Biochemist: Our target is an RNA polymerase sigma factor from Bacillota, possibly just one domain, and the binder is a nanobody.

Target: MDVSSIADWLSLFFQGVEAVDHELTLLIKEARGGSEEAFSALVSRYKGQVFRHAYAMMNDRGEAEDVAQEAFVKAFYSLSKLDNDFAFVSWLTRIVSNLCYDRLKKNKKNKYVQMENLEQNSLRHSSSPIDSSNTKLIIQEAMKKLSFEHRSALVLRDVQGYSYEEISGILKIPIGTVKSRINTARGILKKELSRGDENE

Starting nanobody: QVQLAESGGGLVQPGGSLRLSCSASGGNGPIIDMGWYRQAPGKQRELVASILLFLRGATNYADSVKGRFTISRDNVEKRVYLEMNNLKPEDTAVYYCNAESFIDDYWGQGTQVTVSS

The predicted pose of the binder on its target:
Amino acid sequence: MDVSSIADWLSLFFQGVEAVDHELTLLIKEARGGSEEAFSALVSRYKGQVFRHAYAMMNDRGEAEDVAQEAFVKAFYSLSKLDNDFAFVSWLTRIVSNLCYDRLKKNKKNKYVQMENLEQNSLRHSSSPIDSSNTKLIIQEAMKKLSFEHRSALVLRDVQGYSYEEISGILKIPIGTVKSRINTARGILKKELSRGDENE
Amino acid sequence: QVQLAESGGGLVQPGGSLRLSCSASGGNGPIIDMGWYRQAPGKQRELVASILLFLRGATNYADSVKGRFTISRDNVEKRVYLEMNNLKPEDTAVYYCNAESFIDDYWGQGTQVTVSS
């Protein structure tokens, strides 16, 4: 009778997330209890993921850095509101998403100032772009054509790797809406990237 | 792009003290964390101490220096200090200032700390 093998399997199956994330769970608990050292460790651990999320949404390094910093500040002062330790990553992700929304909404209202700056820069002779066919640049321009709602769902799925169910919880929308937004966003990107290929 | 200016290294006897200073200048984005790493000959670079430059300035220390070293910051200048007390021969290393943004790590040139009679 292979009792240890069966017990190990059941332990992994029913407690695998807790067992795998034990260090993270303790860290989150300590931070919720007021440990600033624990919170500093959470910042170090998640700064890259938070920045990549913000950058994929904002497509501007400075805006993404500002969002990332503000997200951790809000997280620091709001950590006691977290319902359980296992929700930390999705909770932080929602803070980032909301900050991106607010900034994109504000930037939309301030576009007149940007137009004046472009004129002052004399069309911004953007380095005689000897080669502006950079694949990253093409993808980033295509991302800009997505609405906030489509871009947000796409980023959470295809950049951050969340499941449809996780995204539904983060964005507070039905799972059917998540699937629809992702499918539409991918369709728009495919069309924009095919347009780039046609110019070859 | 970000430049780090280190000072304060040197030769000291066991039990002595040194104070390291590092400032960050330049660059376009926020520096979120600063501190020191050290590397002794033949060993890997290891964290000594770090401090966040925002919020309340949470600190982190290597176990080997807790109680002997103290990191502090000047919020206005993006500057940090490492007060090193009760120095031991095993503290002998090149000490590198480190600054982190959300995307990049920046490193100083290093300053030698030698603890020897």

Where does it sit?

Structural biologist: On a helical surface, where a hydrophobic patch including target Phe51, Phe72, Val73 and Phe76 lies among charged residues such as Glu36, Lys47, Arg61, Glu65 and Asp66. Numbering is sequential along each chain, not an antibody scheme. All structures and binding effects here are computed, not measured. Each trial changes the nanobody and is compared with the parent, the best design so far.

Biochemist: What does arginine 56 to tyrosine do in CDR2?

Structural biologist: It is expected to reduce affinity sharply. Arg56 lies against target Phe76 and forms a salt bridge with Glu36, which tyrosine cannot reproduce. The variant has no reliable pose, so blaming the lost charge is an inference.

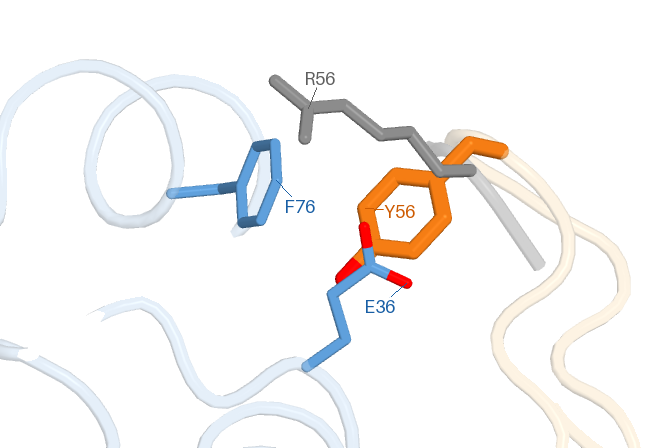
Arginine 56 to tyrosine near target Glu36 and Phe76, with the old side chain gray, the new orange and target residues blue. Throughout, dashed lines are the polar contacts of just the one model drawn; a bond that most other predictions lack is treated as absent in the text.

Biochemist: And phenylalanine 54 to tyrosine, in the same loop?

Structural biologist: A large drop in affinity is expected. Phe54 rests on target Phe72 and Val73, whereas the variant cannot be placed with confidence. That greasy surface may accommodate a hydroxyl poorly.

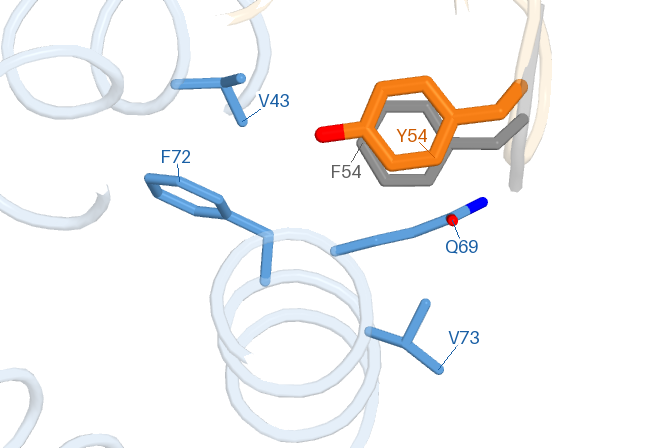
Phenylalanine 54 to tyrosine, with target Gln69, Phe72 and Val73.

Biochemist: What about proline 30 to arginine in CDR1?

Structural biologist: That is expected to enhance affinity greatly, and it becomes the parent. Proline only leans on target Glu65. Arginine keeps that contact and adds a backbone hydrogen bond to Glu65, a salt bridge with Asp66 and a hydrogen bond to Gln69. A long, positive side chain seems to suit this acidic spot. Elsewhere, nanobody Leu52 reaches target Val43, and framework Asn60 meets Glu37.

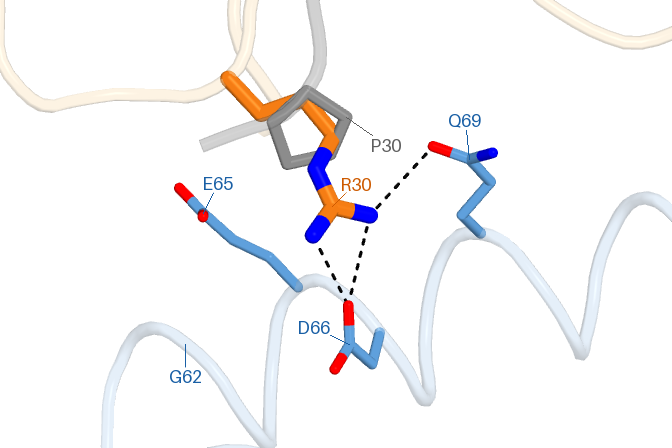
Proline 30 to arginine, with target Glu65, Asp66 and Gln69.

Biochemist: Nearby, isoleucine 32 to glutamate?

Structural biologist: Affinity is expected to fall steeply. Ile32 lies against target Lys47. Glutamate might seem a natural partner for lysine, but no dependable pose emerges. Nonpolar contact may matter more here.

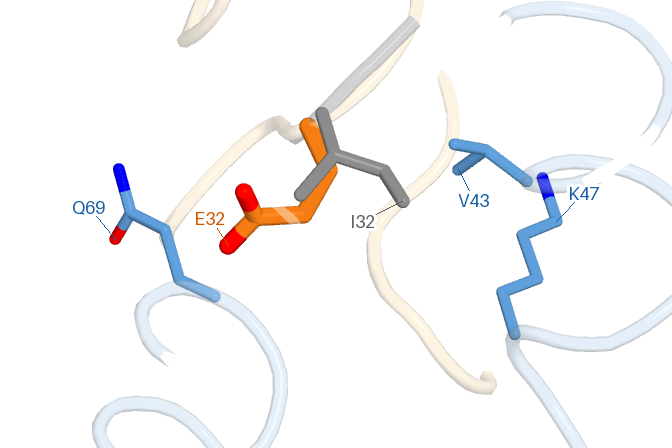
Isoleucine 32 to glutamate, with target Val43, Lys47 and Gln69.

Biochemist: In CDR3, how does phenylalanine 102 to valine fare?

Structural biologist: It is expected to reduce affinity greatly. Phe102 nestles among target Lys47, Phe51, Glu65, Ala68, Gln69 and Phe72. Valine is probably too small to fill that space, though its placement is uncertain.

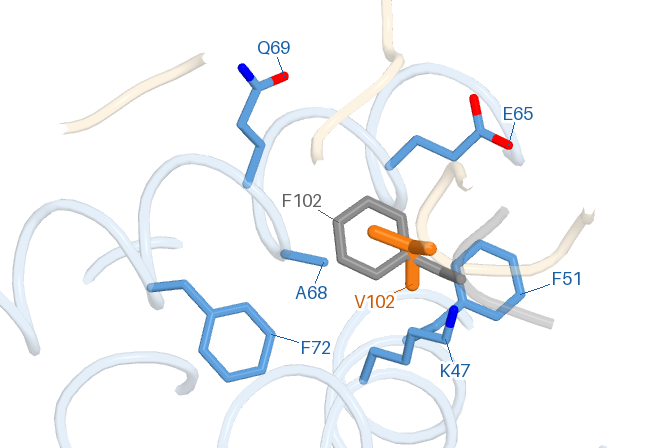
Phenylalanine 102 to valine, with target Phe51, Ala68 and Phe72.

Biochemist: And phenylalanine 102 to leucine?

Structural biologist: Again, much lower affinity is expected. Leucine retains target Lys47, Ala68, Gln69 and Phe72 but loses Phe51 and Glu65. CDR1 contacts rearrange too, with Arg30 losing its hydrogen bonds to target Glu65 and Gln69. Hydrophobicity alone apparently cannot replace the ring.

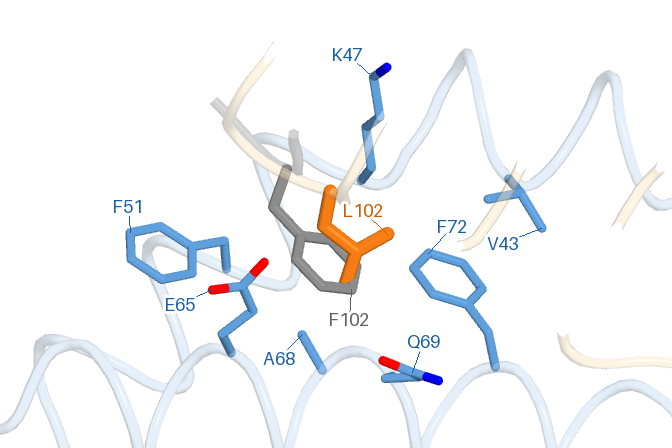
Phenylalanine 102 to leucine, with target Lys47, Phe51, Glu65 and Phe72.

Biochemist: Phenylalanine 102 to lysine?

Structural biologist: This is expected to reduce affinity severely. No trustworthy pose results, but lysine would trade the ring's broad contact for a positive charge beside target Lys47.

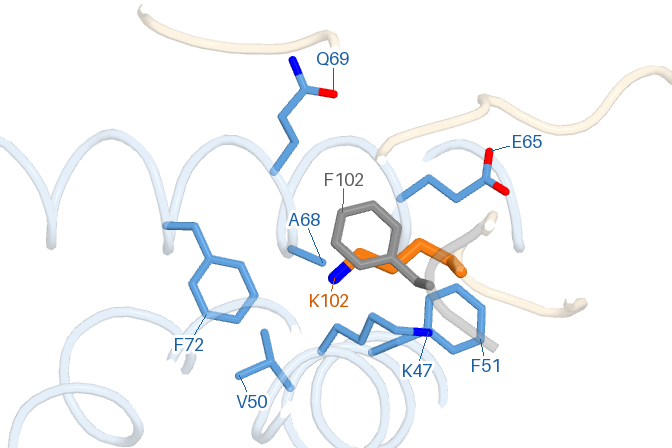
Phenylalanine 102 to lysine, laid onto the parent's pose, with target Lys47, Phe51 and Phe72.

Biochemist: Back in CDR2, phenylalanine 54 to tryptophan?

Structural biologist: Affinity is expected to decline. In this parent, Phe54 touches target Val43, Gln69, Phe72 and Val73. Tryptophan keeps all but Val43, which nanobody Leu52 also loses. The bigger ring seems to fit less neatly.

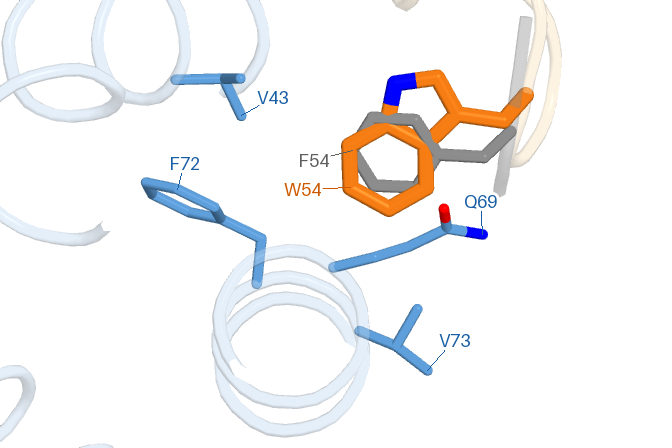
Phenylalanine 54 to tryptophan, with target Val43, Phe72 and Val73.

Biochemist: What happens with alanine 58 to valine?

Structural biologist: It is expected to enhance affinity and is carried forward. Alanine in this CDR2 position touches only target Glu36. Valine also reaches Phe76, plausibly covering more of the hydrophobic patch.

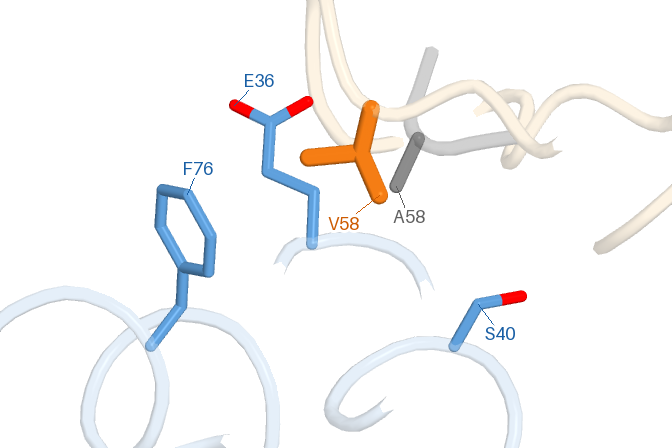
Alanine 58 to valine, with target Glu36 and Phe76.

Biochemist: And isoleucine 103 to valine in CDR3?

Structural biologist: Affinity is expected to stay about the same, so the parent stands. Both side chains rest on target Phe51, suggesting that isoleucine's extra carbon contributes little.

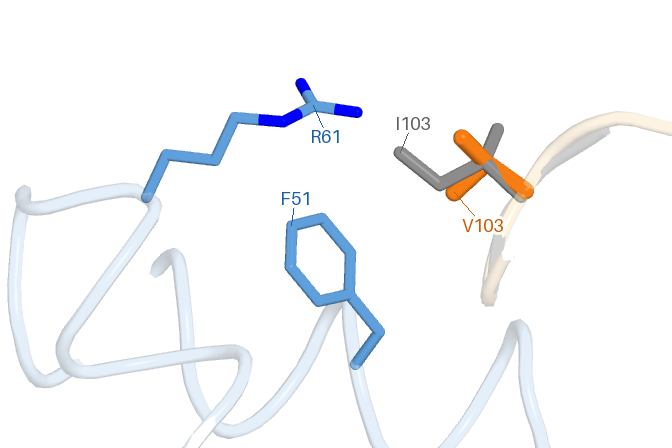
Isoleucine 103 to valine, with target Phe51 and Arg61.

Biochemist: How about arginine 30 to histidine?

Structural biologist: That is expected to reduce affinity. Histidine still touches and hydrogen bonds to target Glu65, but this parent's salt bridges to Glu65 and Asp66 disappear, as does the bond to Gln69. Being shorter and mostly neutral probably explains it.

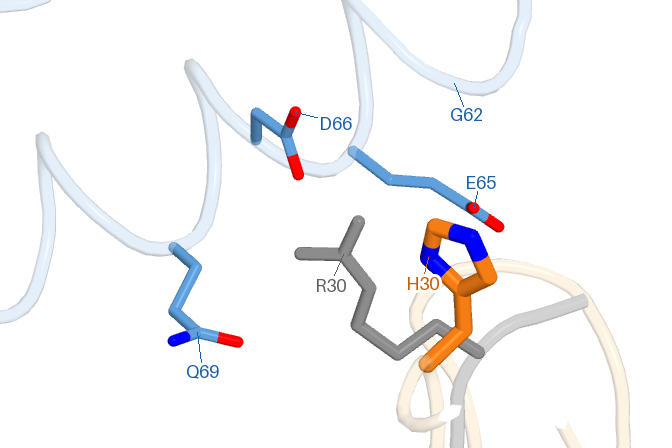
Arginine 30 to histidine, with target Glu65, Asp66 and Gln69.

Biochemist: Take serine 101 to glutamine, isoleucine 103 to valine and aspartate 105 to serine together.

Structural biologist: These CDR3 changes are expected to enhance affinity, and all enter the parent. Gln101 keeps serine's backbone hydrogen bond to target Lys47 and adds a hydrogen bond to Arg61. Val103 stays on Phe51, while Ser105 lacks aspartate's faint contact with Lys47. Nanobody Phe102 gains a backbone hydrogen bond to Lys47. Val103 alone makes little difference, but the other changes' contributions cannot be separated.

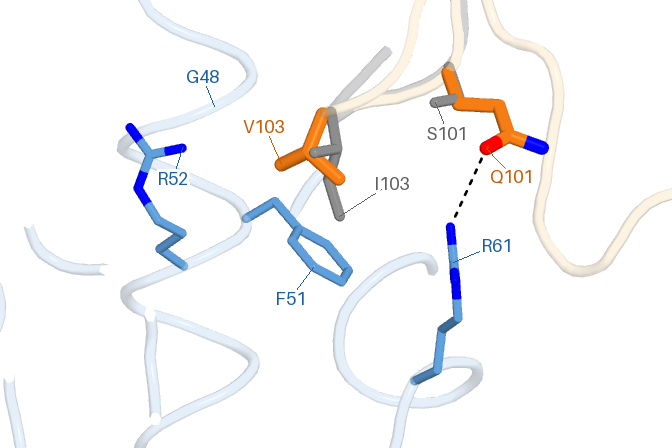
Serine 101 to glutamine and isoleucine 103 to valine, with target Phe51 and Arg61.

Biochemist: What of isoleucine 32 to glutamate, glycine 57 to histidine and phenylalanine 102 to leucine?

Structural biologist: Together they are expected to reduce affinity drastically. No credible pose shows what replaces Ile32 on target Lys47, Gly57 grazing Glu36, or Phe102 in its pocket. Glu32 and Leu102 each fare badly alone, so His57 cannot be judged.

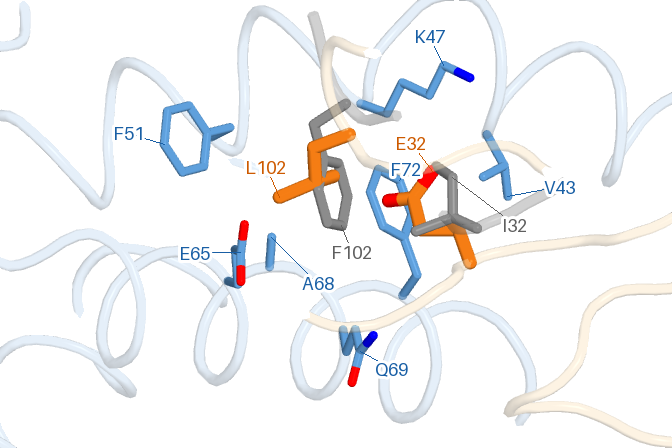
Isoleucine 32 to glutamate and phenylalanine 102 to leucine, with target Lys47, Phe51 and Phe72.

Biochemist: Phenylalanine 54 to asparagine?

Structural biologist: A large loss of affinity is expected. Asparagine holds target Gln69 but gives up Phe72 and Val73, and nanobody Arg30 no longer rests against Glu65. Alongside tyrosine and tryptophan, this suggests a preference for a nonpolar ring of phenylalanine's size.

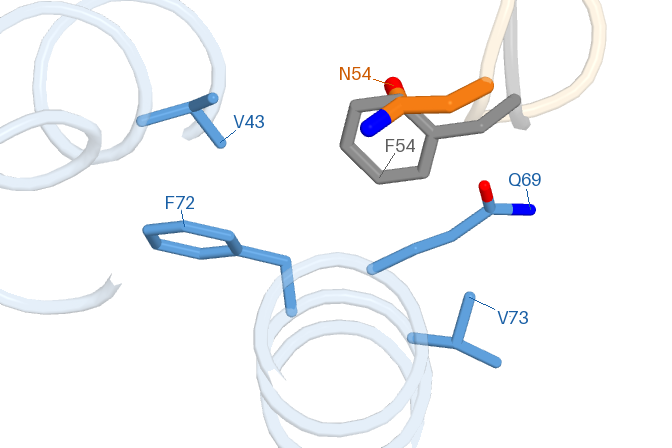
Phenylalanine 54 to asparagine, with target Gln69, Phe72 and Val73.

Biochemist: In CDR1, asparagine 28 to arginine?

Structural biologist: Affinity is expected to remain essentially unchanged, and the change is not kept. Asn28 only brushes target Arg61. Arginine brings a like charge close, with little apparent cost, perhaps because this position is peripheral.

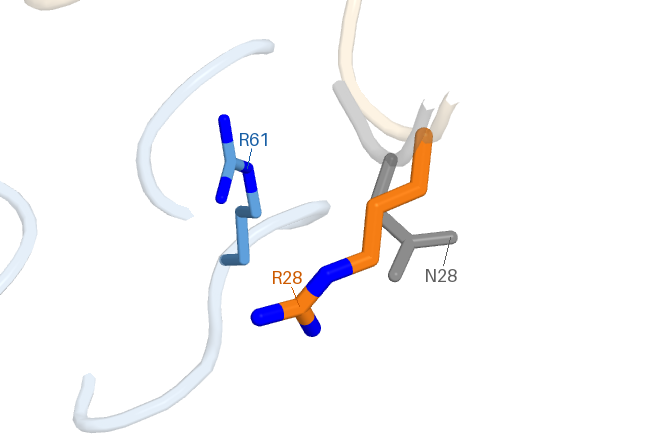
Asparagine 28 to arginine, with target Arg61.

Biochemist: And arginine 30 to phenylalanine, with isoleucine 32 to aspartate and phenylalanine 102 to aspartate?

Structural biologist: The combination is expected to reduce affinity heavily. The pose is unresolved, and no single change can be blamed. It removes the charge facing target Asp66 and makes both hydrophobic neighbors of Lys47 acidic.

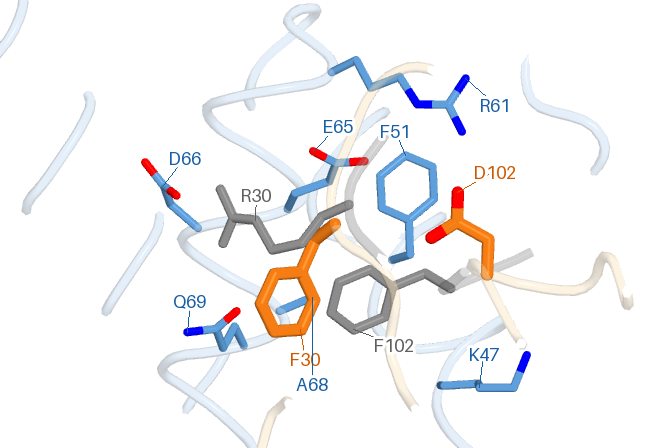
Arginine 30 to phenylalanine and phenylalanine 102 to aspartate, laid onto the parent's pose, with target Phe51, Glu65 and Asp66.

Biochemist: What does arginine 30 to phenylalanine do alone?

Structural biologist: It is expected to reduce affinity greatly. The backbone hydrogen bond to target Glu65 survives, but the Asp66 salt bridge goes, and the ring merely touches Gln69. Nanobody Phe102 also loses its backbone bond to Lys47. Arginine's advantage therefore seems to lie in its charged, hydrogen-bonding tip.

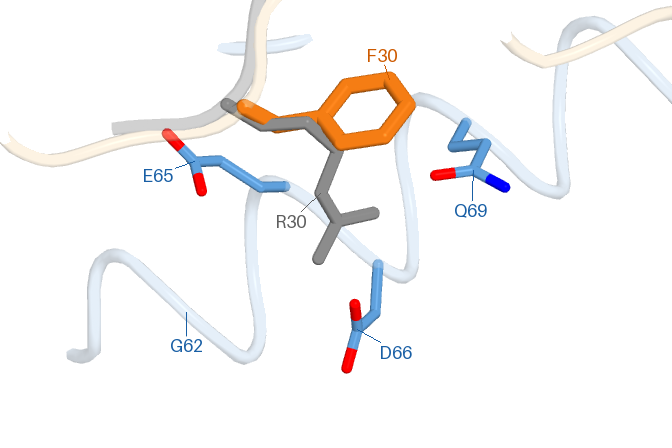
Arginine 30 to phenylalanine, with target Glu65, Asp66 and Gln69.

Biochemist: Which design comes out best?

Structural biologist: The one carrying Arg30, Val58, Gln101, Val103 and Ser105. Its interface is confidently modelled, and its affinity is expected to be far higher than at the start.

Final nanobody: QVQLAESGGGLVQPGGSLRLSCSASGGNGRIIDMGWYRQAPGKQRELVASILLFLRGVTNYADSVKGRFTISRDNVEKRVYLEMNNLKPEDTAVYYCNAEQFVDSYWGQGTQVTVSS

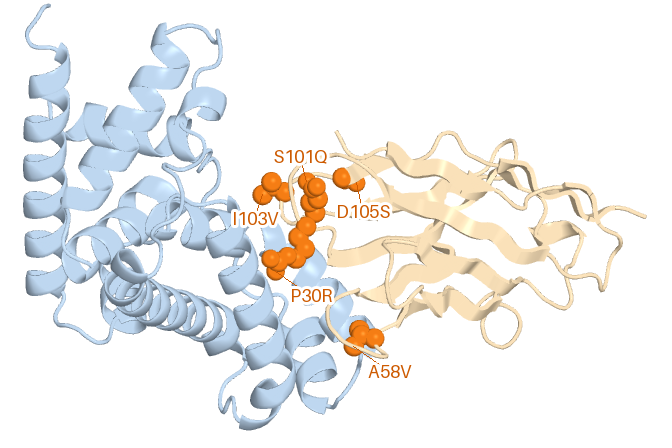
The final complex, with the target pale blue, the nanobody pale orange and side chains differing from the start as orange spheres.

Biochemist: So what does this target want from a binder?

Structural biologist: The predictions favor phenylalanine at nanobody position 102, between target Phe51 and Phe72, and at 54, against Phe72 and Val73. Leu55 and Val58 extend the hydrophobic cover to target Phe76, and either isoleucine or valine serves at 103.

Around that core, they favor arginine at 30 for target Glu65, Asp66 and Gln69, and isoleucine at 32 against Lys47. Nanobody Glu100 pairs with Lys47 and Gln101 bonds to Arg61, though neither is tested alone. Arginine is preferred over tyrosine at 56, although it is not among the final design's main contacts.

They disfavor smaller or charged replacements at 102, bulkier or more polar ones at 54, neutral residues at 30 and glutamate at 32, even with a target lysine next door.